Interviewer: This site on the MGS-like domain of Rubrobacter xylanophilus carbamoyl phosphate synthase large chain mixes leucines and alanines with charged side chains. How does a 65-residue minibinder bury the greasy parts without stranding the charges?

The target sequence: QRLPESGRVYVSVADRDKRAAVLIARGFADLGFEVLASEGTAGVLRNNGLPAAVVPKIGEGGEDVLGLIERGGVDLIVNTPWGRGSRTDGYLIRRKALMHRVPCITTLAGAAAALQGIEARIRGETRRVHSLQDLYAART

The starting binder: MSEELEKLIRKLREKYPGFKKELQELLEEVKRRDGLEDVIAALMLIARDLRSEEIRREIINAVNS

This is the structural model for those sequences.
């Protein structure tokens, strides 16, 4: 699966990983992603000054993350399976993401690597555009 | 490895008070020896946030010790 360079990222991490969720979400927000999260994760993010849109838990009414995946409303998922909460929800999310070809990162190490890789591509693209702009400016 | 990670975390906790809470929690995780991979990933995320290649190399060195 190719990692997107922009769009919407759904962040769902285990309770023990809530500290890392802030760093992950800040990283993706810095890269221009819109952050989506469950209520509990969104609360932690907001308490740390990070905007996050709340996505209802599966089965609680309204459009949940499964619905978002189905309609192409989420571009990247960060979901760590070893947390408190429903293991069944994590499985459903990962399976739906696979069916709809939404990349799903399941470890903190994977999230760190993804941020580094996406940032490197964005910085390369930004520098290429800047270099072309420099060339055009020199010709004027 | 866990002793070297603990040493690094204590050093970073003193040097970067803005991460004191996070680094204290990681120190407790290393002492429990529960999910050292998660501790390493969290430290890499902190290094990224600080934009520090030096910290990144220190993490790698601690892992390989």
């Amino acid at each position: 699966q190719r990692l997107p360079e922009s769009g919407r990222v759904y962040v769902s991490v285990a309770d023990r990983d809530k500290r890392a969720a802030v760093l992950i979400a800040r990283g993706f927000a810095d890269l221009g992603f819109e952050v989506l999260a469950s209520e509990g994760t969104a609360g932690v993010l907001r308490n740390n000054g990070l905007p996050a849109a709340v996505v209802p838990k599966i089965g609680e009414g309204g459009e949940d993350v499964l619905g978002l995946i189905e309609r192409g409303g989420v571009d990247l998922i960060v979901n760590t399976p070893w947390g408190r909460g429903s293991r069944t929800d994590g499985y459903l999310i990962r399976r739906k993401a696979l069916m709809h070809r939404v990349p799903c990162i399941t470890t903190l190490a994977g999230a760190a690597a993804a941020l580094q890789g996406i940032e490197a591509r964005i910085r390369g693209e930004t520098r290429r555009v800047h270099s072309l702009q420099d060339l055009y400016a020199a010709r004027t | 490895m866990s002793e070297e990670l603990e040493k690094l975390i204590r050093k970073l906790r003193e040097k970067y008070p803005g991460f004191k809470k996070e680094l204290q929690e990681l120190l407790e995780e290393v002492k429990r020896r529960d999910g050292l991979e998660d501790v390493i990933a969290a430290l890499m995320l902190i290094a990224r946030d600080l934009r520090s290649e030096e910290i990144r190399r220190e993490i790698i060195n601690a892992v390989n010790s």

Designer: Every structure and outcome here is computed from modelled interfaces, not measured. The starting binder, our first lead, has no reliable predicted placement on the target.

Interviewer: How do you rate Glu22Leu for binding?

Designer: Most likely highly beneficial, by prediction, and it becomes the current lead. The binder now docks, with Leu22 in helix 2 against the target's Arg19 and Trp82. Leucine probably covers their nonpolar parts without the cost of stripping water from a carboxylate.

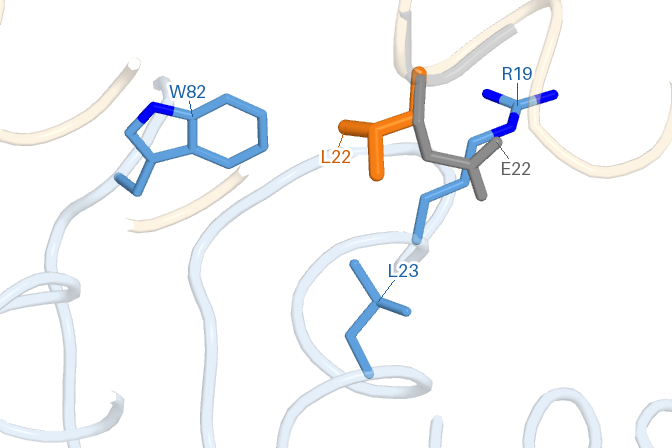
Glu22Leu, with the old binder laid onto the new pose: old side chain gray, new one orange, and target Arg19, Leu23 and Trp82 blue. These views use one predicted model apiece and draw its polar contacts as dashes; some don't hold up in repeat predictions, and the text doesn't count them.

Interviewer: Is the Asn64Phe design worse at binding than the current lead?

Designer: Yes, it's predicted to be worse. Asn64 in helix 4 has no stable partner, while phenylalanine reaches the target's His130, Leu135 and Ala138. Binder Arg48, however, leaves target Leu115 and nears target Arg123, whose like charge may offset the gains.

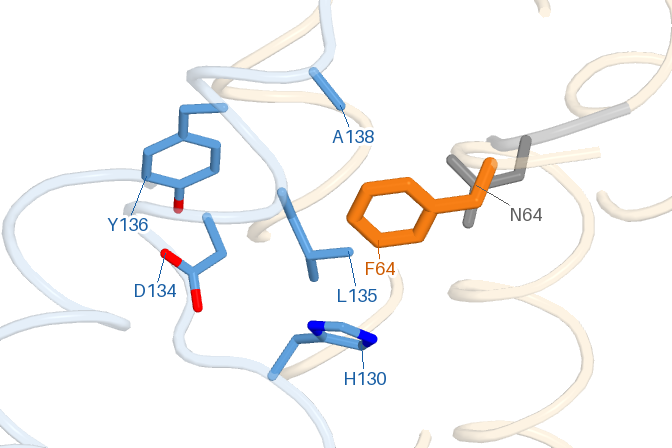
Asn64Phe with target His130, Leu135 and Ala138.

Interviewer: Is Leu45Ile + Arg56Leu deleterious to binding?

Designer: Yes, severely so in the prediction. Leu45 in helix 3 rests against target Leu23 and Ala112, while Arg56 in helix 4 only grazes target Arg128. With both replaced, the docking becomes uncertain, and neither substitution can be blamed alone.

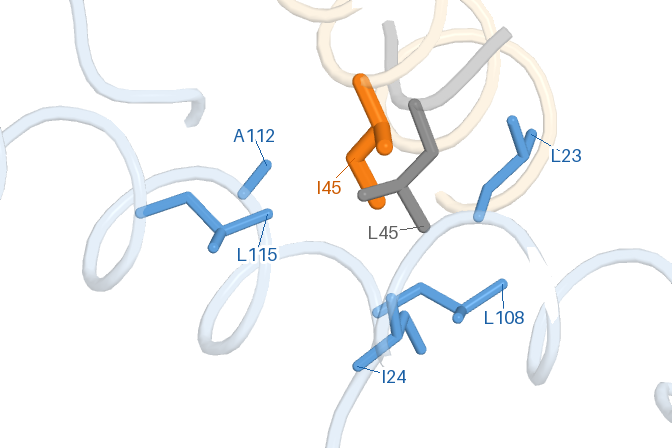
Leu45Ile with target Leu23, Ile24 and Ala112.

Interviewer: Rate Leu22Tyr + Leu45Glu for binding.

Designer: Very harmful, the prediction suggests. Two binder leucines that cover target Arg19, Trp82, Leu23 and Ala112 are gone, and no dependable pose remains. Tyrosine may be too bulky, or glutamate too costly to bury against nonpolar residues.

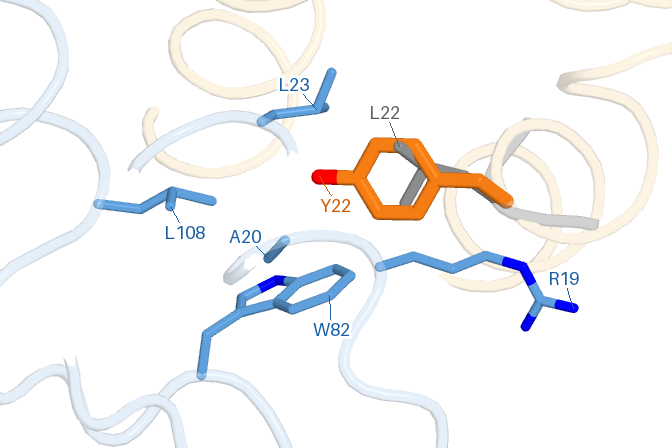
Leu22Tyr, laid onto the earlier design's pose, with target Arg19, Leu23 and Trp82.

Interviewer: Does Leu22Val + Ile46Ala bind worse than the current lead?

Designer: Yes, it's expected to be far worse, with no settled placement. Both substitutions remove hydrocarbon. Valine may not reach target Arg19 and Trp82, and alanine may lose the light contact that helix 3's Ile46 makes with target Leu23.

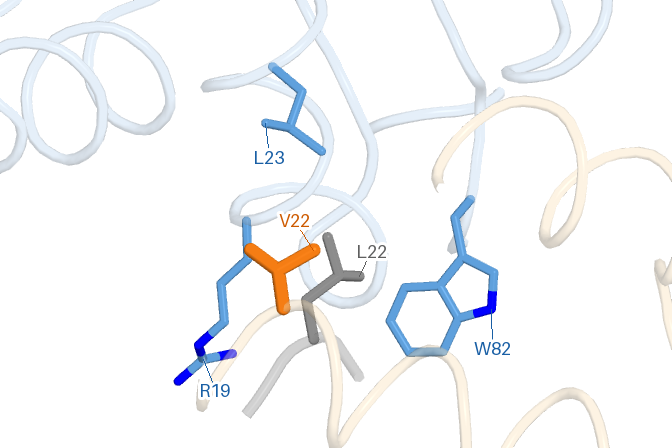
Leu22Val with target Arg19, Leu23 and Trp82.

Interviewer: Is Arg51Tyr + Val63Tyr deleterious?

Designer: Yes, predicted binding falls. The binder's loop residue Arg51 forms a salt bridge with target Asp30, which tyrosine merely brushes. Position 63 in helix 4 has no lasting contact either way, so the pair seems to surrender an attraction for nothing.

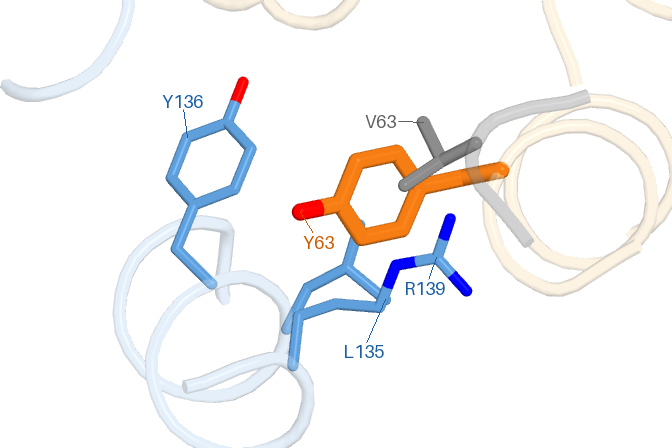
Val63Tyr with target Leu135, Tyr136 and Arg139.

Interviewer: How would you rate Asp38Ile + Arg48Asn?

Designer: Most likely harmful, as modelled. In helix 3, Asp38 lies against target Trp82 and Leu108, while Arg48 covers target Leu115 and pairs with Glu119. The design docks differently, with Ile38 on target Ala113 and Asn48 disengaged. Asparagine lacks arginine's reach and charge, which may contribute.

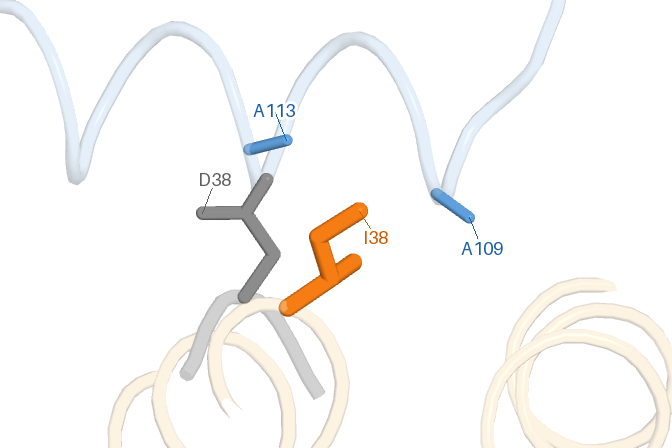
Asp38Ile with target Ala109 and Ala113, the old binder laid onto the new pose.

Interviewer: Is Ala41Tyr + Leu45Ile worse than the current lead?

Designer: Yes, far worse by prediction, and its placement is unresolved. Ala41 in helix 3 sits against target Leu108 and Ala109, where a tyrosine ring may not fit. The accompanying substitution opposite target Leu23 and Ala112 could also matter.

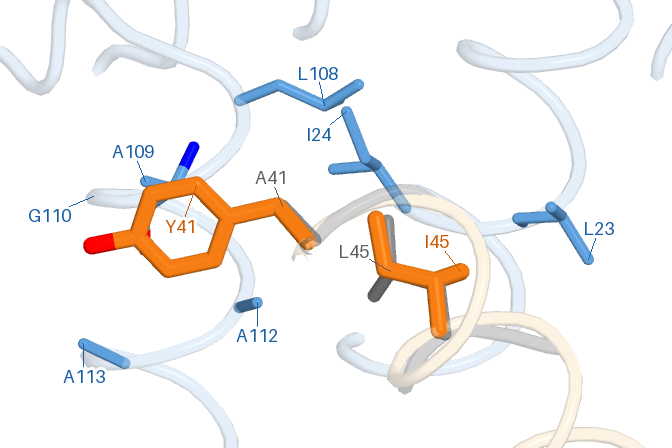
Ala41Tyr + Leu45Ile, laid onto the earlier design's pose, with target Leu23, Leu108, Ala109 and Ala112.

Interviewer: Is Asp49Glu deleterious to binding?

Designer: Yes, it's computed to be deleterious. At this helix 3 position, either acid touches target Leu23 and forms a salt bridge with Arg26. Glutamate even adds packing against that arginine, so the contacts don't explain the loss.

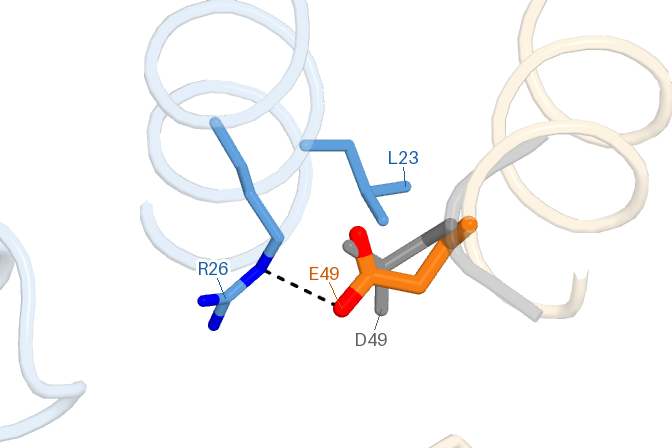
Asp49Glu with target Leu23 and Arg26.

Interviewer: Rate Glu29Gln as a substitution.

Designer: Most likely very harmful, by prediction. Glu29 in helix 2 leans on target Trp82, and with glutamine the binder has no convincing pose. Size hardly changes, suggesting that charge matters, though that contact doesn't show why.

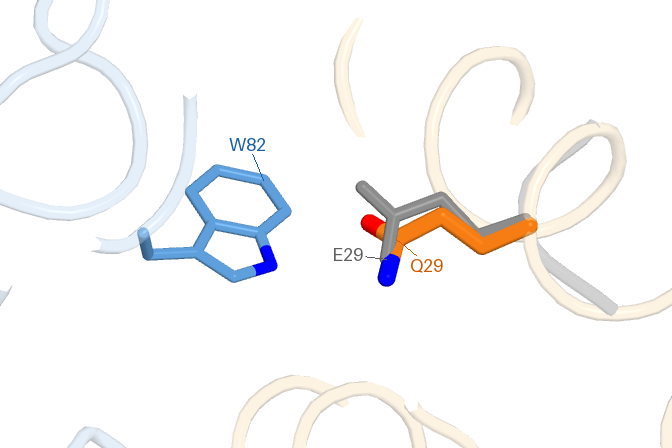
Glu29Gln, laid onto the earlier design's pose, with target Trp82.

Interviewer: Does Leu26Trp + Arg56Ala bind worse than the current lead?

Designer: Yes, modelled binding is worse. In helix 2, Leu26 meets target Trp82, whereas tryptophan meets Arg19 and Leu23. Ala56 loses a faint contact with target Arg128. The pose shifts, perhaps to accommodate the ring, separating binder Phe19 from target Leu23 and binder Asp38 from target Trp82.

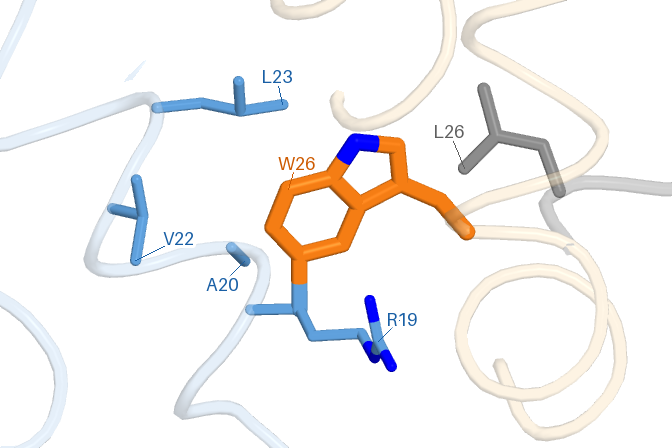
Leu26Trp with target Arg19 and Leu23, the old binder laid onto the new pose.

Interviewer: Is Glu29Asp + Arg48Gln deleterious?

Designer: Yes, strongly so in the prediction, leaving no trustworthy docking. Aspartate shortens the side chain that meets target Trp82. Glutamine replaces the arginine lying along target Leu115 and cannot keep its salt bridge to Glu119. Either could be responsible.

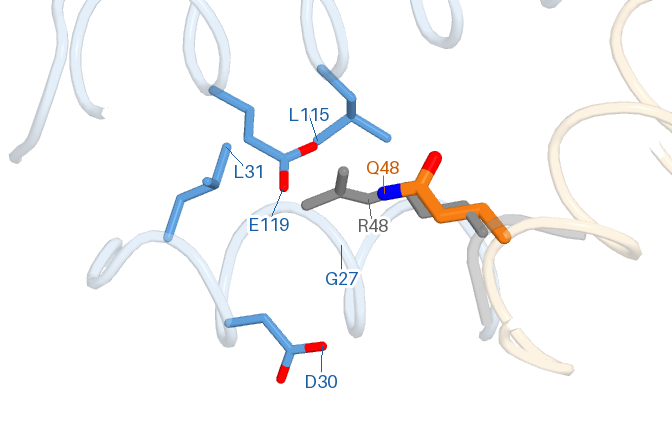
Arg48Gln with target Asp30, Leu115 and Glu119.

Interviewer: How do you rate Leu45Ile alone?

Designer: Harmful, the prediction suggests. Isoleucine still meets target Leu23 and Ala112, but binder Arg48 slips off target Leu115. Branching nearer the backbone may disturb neighbouring packing. Both earlier pairs containing this substitution fare far worse than the lead, so their other substitutions probably add damage.

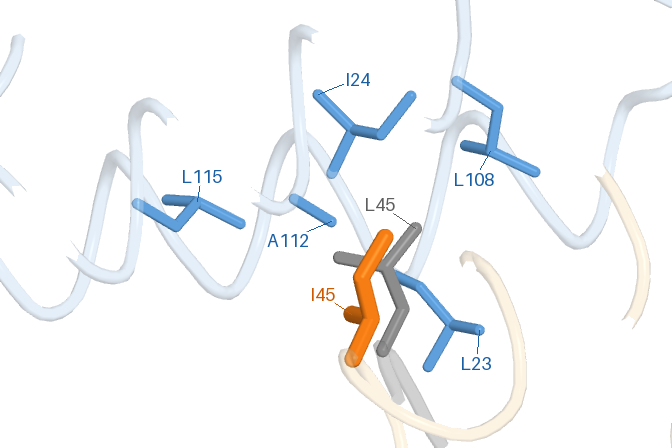
Leu45Ile with target Leu23, Ala112 and Leu115.

Interviewer: Is Glu29Arg + Ala42Val worse than the current lead?

Designer: No, it's predicted to be far better, and both substitutions carry forward. Position 29 trades target Trp82 for a salt bridge to Asp17 and a hydrogen bond to Arg16's backbone, despite that arginine's like charge. In helix 3, Ala42 only skims target Leu23 and Leu108, while valine nestles against Ala20 and Leu108.

The pose shifts, binder Asp38 hydrogen-bonds to target Ala109's backbone, and binder Arg48 replaces Arg51 as target Asp30's partner. Charge pairing and fuller packing may both help, but the credit can't be divided.

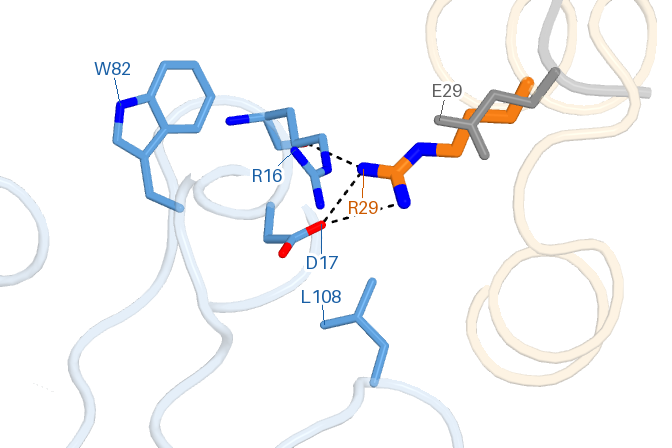
Glu29Arg with target Arg16, Asp17 and Trp82.

Interviewer: Is Val42Phe deleterious to binding?

Designer: Yes, the expected loss is large. Phenylalanine still meets target Ala20 and Leu108, but the binder moves. Its Arg29 loses the hydrogen bond to target Arg16, and its Glu25 no longer lies along target Arg19. The ring probably exceeds the available space.

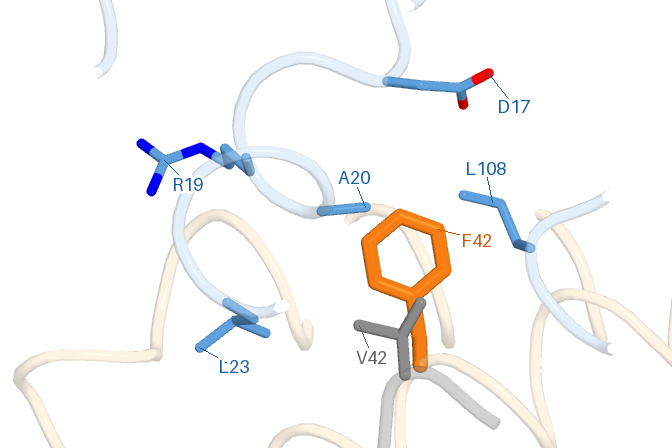
Val42Phe with target Ala20, Leu23 and Leu108.

Interviewer: Rate Phe19Leu + Ala41Met for binding.

Designer: Most likely very harmful, as computed. The binder's loop residue Phe19 covers target Leu23, a contact leucine fails to hold. Methionine extends position 41's contact from target Ala109 to Ala112 and Ala113 as well. Lost aromatic packing, crowding by methionine, or both may be responsible.

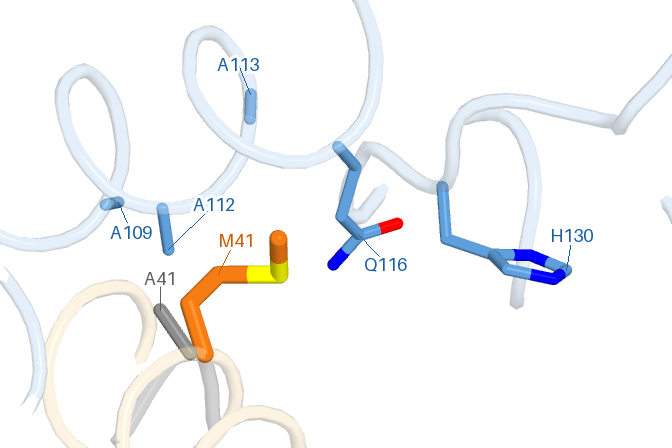
Ala41Met with target Ala109, Ala112 and Ala113, the old binder laid onto the new pose.

Interviewer: Does Lys21Arg + Glu25Arg bind worse than the current lead?

Designer: Yes, it's predicted to be worse. Both helix 2 positions leave target Arg19, removing Lys21's like-charge contact but also Glu25's salt bridge. Arg25 pairs with target Asp15 and Asp17, while binder Arg29 loses target Asp17 and Arg16. The binder's arginines may be competing for one acidic patch.

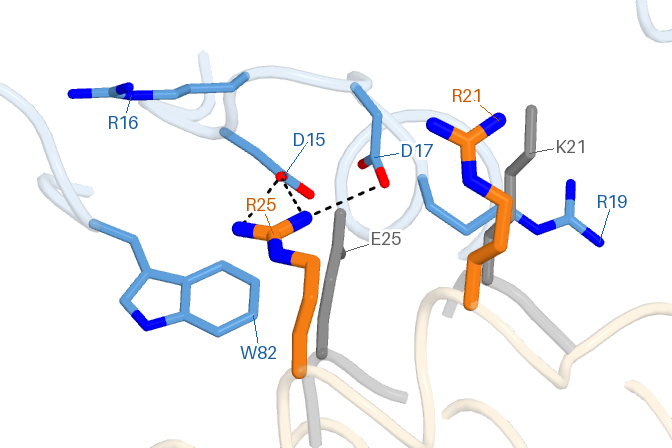
Lys21Arg + Glu25Arg with target Asp15, Arg16, Asp17 and Arg19.

Interviewer: Is Lys21Tyr + Ala41Gly deleterious?

Designer: No, it's advantageous by prediction, and becomes the current lead. Tyrosine lies against target Arg19 without lysine's repelling charge. Glycine only grazes target Ala109 and Ala112, and binder Asp38 gains a hydrogen bond to target Leu108's backbone. Less repulsion or a closer approach by helix 3 could explain the gain.

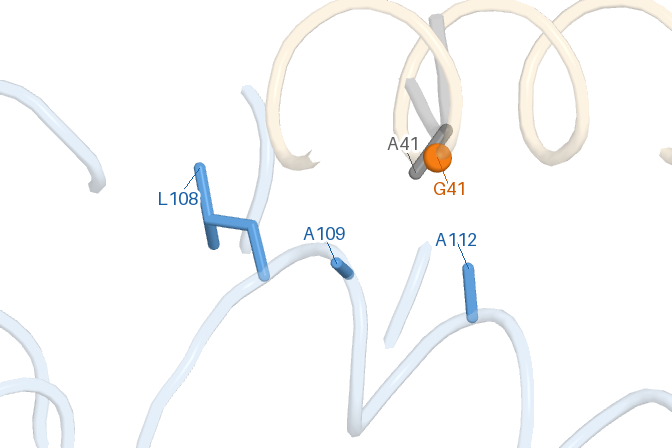
Ala41Gly with target Leu108, Ala109 and Ala112.

Interviewer: How do you rate Asp34Leu + Val42Phe?

Designer: Very harmful, the prediction suggests. Leucine removes the salt bridge from the binder's loop residue Asp34 to target Arg16. Phe42 adds target Leu23 to its contacts, but the pose shifts. Binder Leu22 leaves target Arg19 and Leu23, and binder Glu25 loses its bridge to Arg19. Excess bulk at 42 again seems plausible.

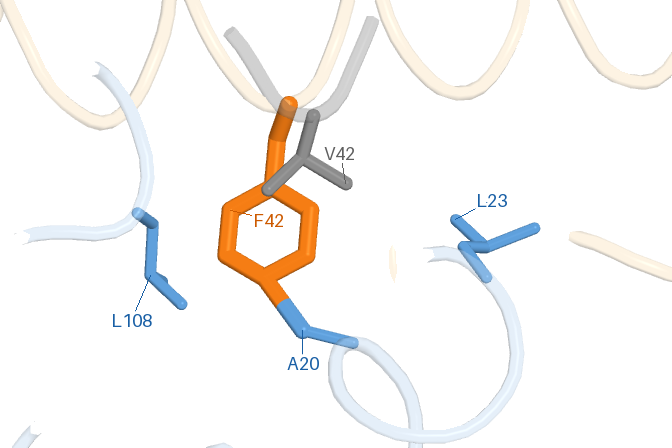
Val42Phe with target Ala20, Leu23 and Leu108.

Interviewer: Which design is best overall?

Designer: The one carrying Lys21Tyr + Glu22Leu + Glu29Arg + Ala41Gly + Ala42Val. It is predicted to bind far better than the start, with a confidently modelled interface.

Its sequence: MSEELEKLIRKLREKYPGFKYLLQELLERVKRRDGLEDVIGVLMLIARDLRSEEIRREIINAVNS

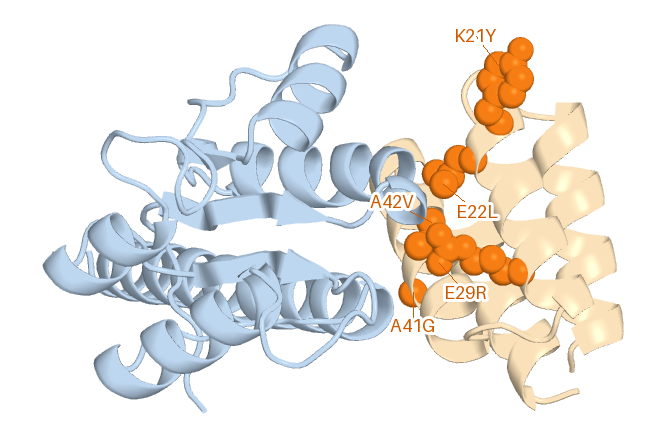
The final complex, target pale blue and binder pale orange, with side chains that differ from the start as orange spheres.

Interviewer: What does this target want from a binder?

Designer: The predictions favor a nonpolar centre, with binder Phe19, Leu22, Val42 and Leu45 covering target Ala20, Leu23, Ile24, Leu108 and Ala112. Shape appears to matter: leucine beats isoleucine at 45, and valine beats phenylalanine at 42. A very small residue seems to suit 41, though that evidence comes from paired substitutions.

Around that centre, they favor complementary charges. Binder Glu25, Asp34 and Asp49 pair with target Arg19, Arg16 and Arg26, respectively. Binder Arg29 meets target Asp17, and binder Arg48 bridges target Asp30 and Glu119. The binder's Asp38 hydrogen-bonds to the target backbone at Leu108 and Ala109, while its neutral Tyr21 covers target Arg19.

The predictions argue against bulk at 41 or 42, charge in the nonpolar centre, lengthening Asp49, and giving up established salt bridges for new contacts elsewhere.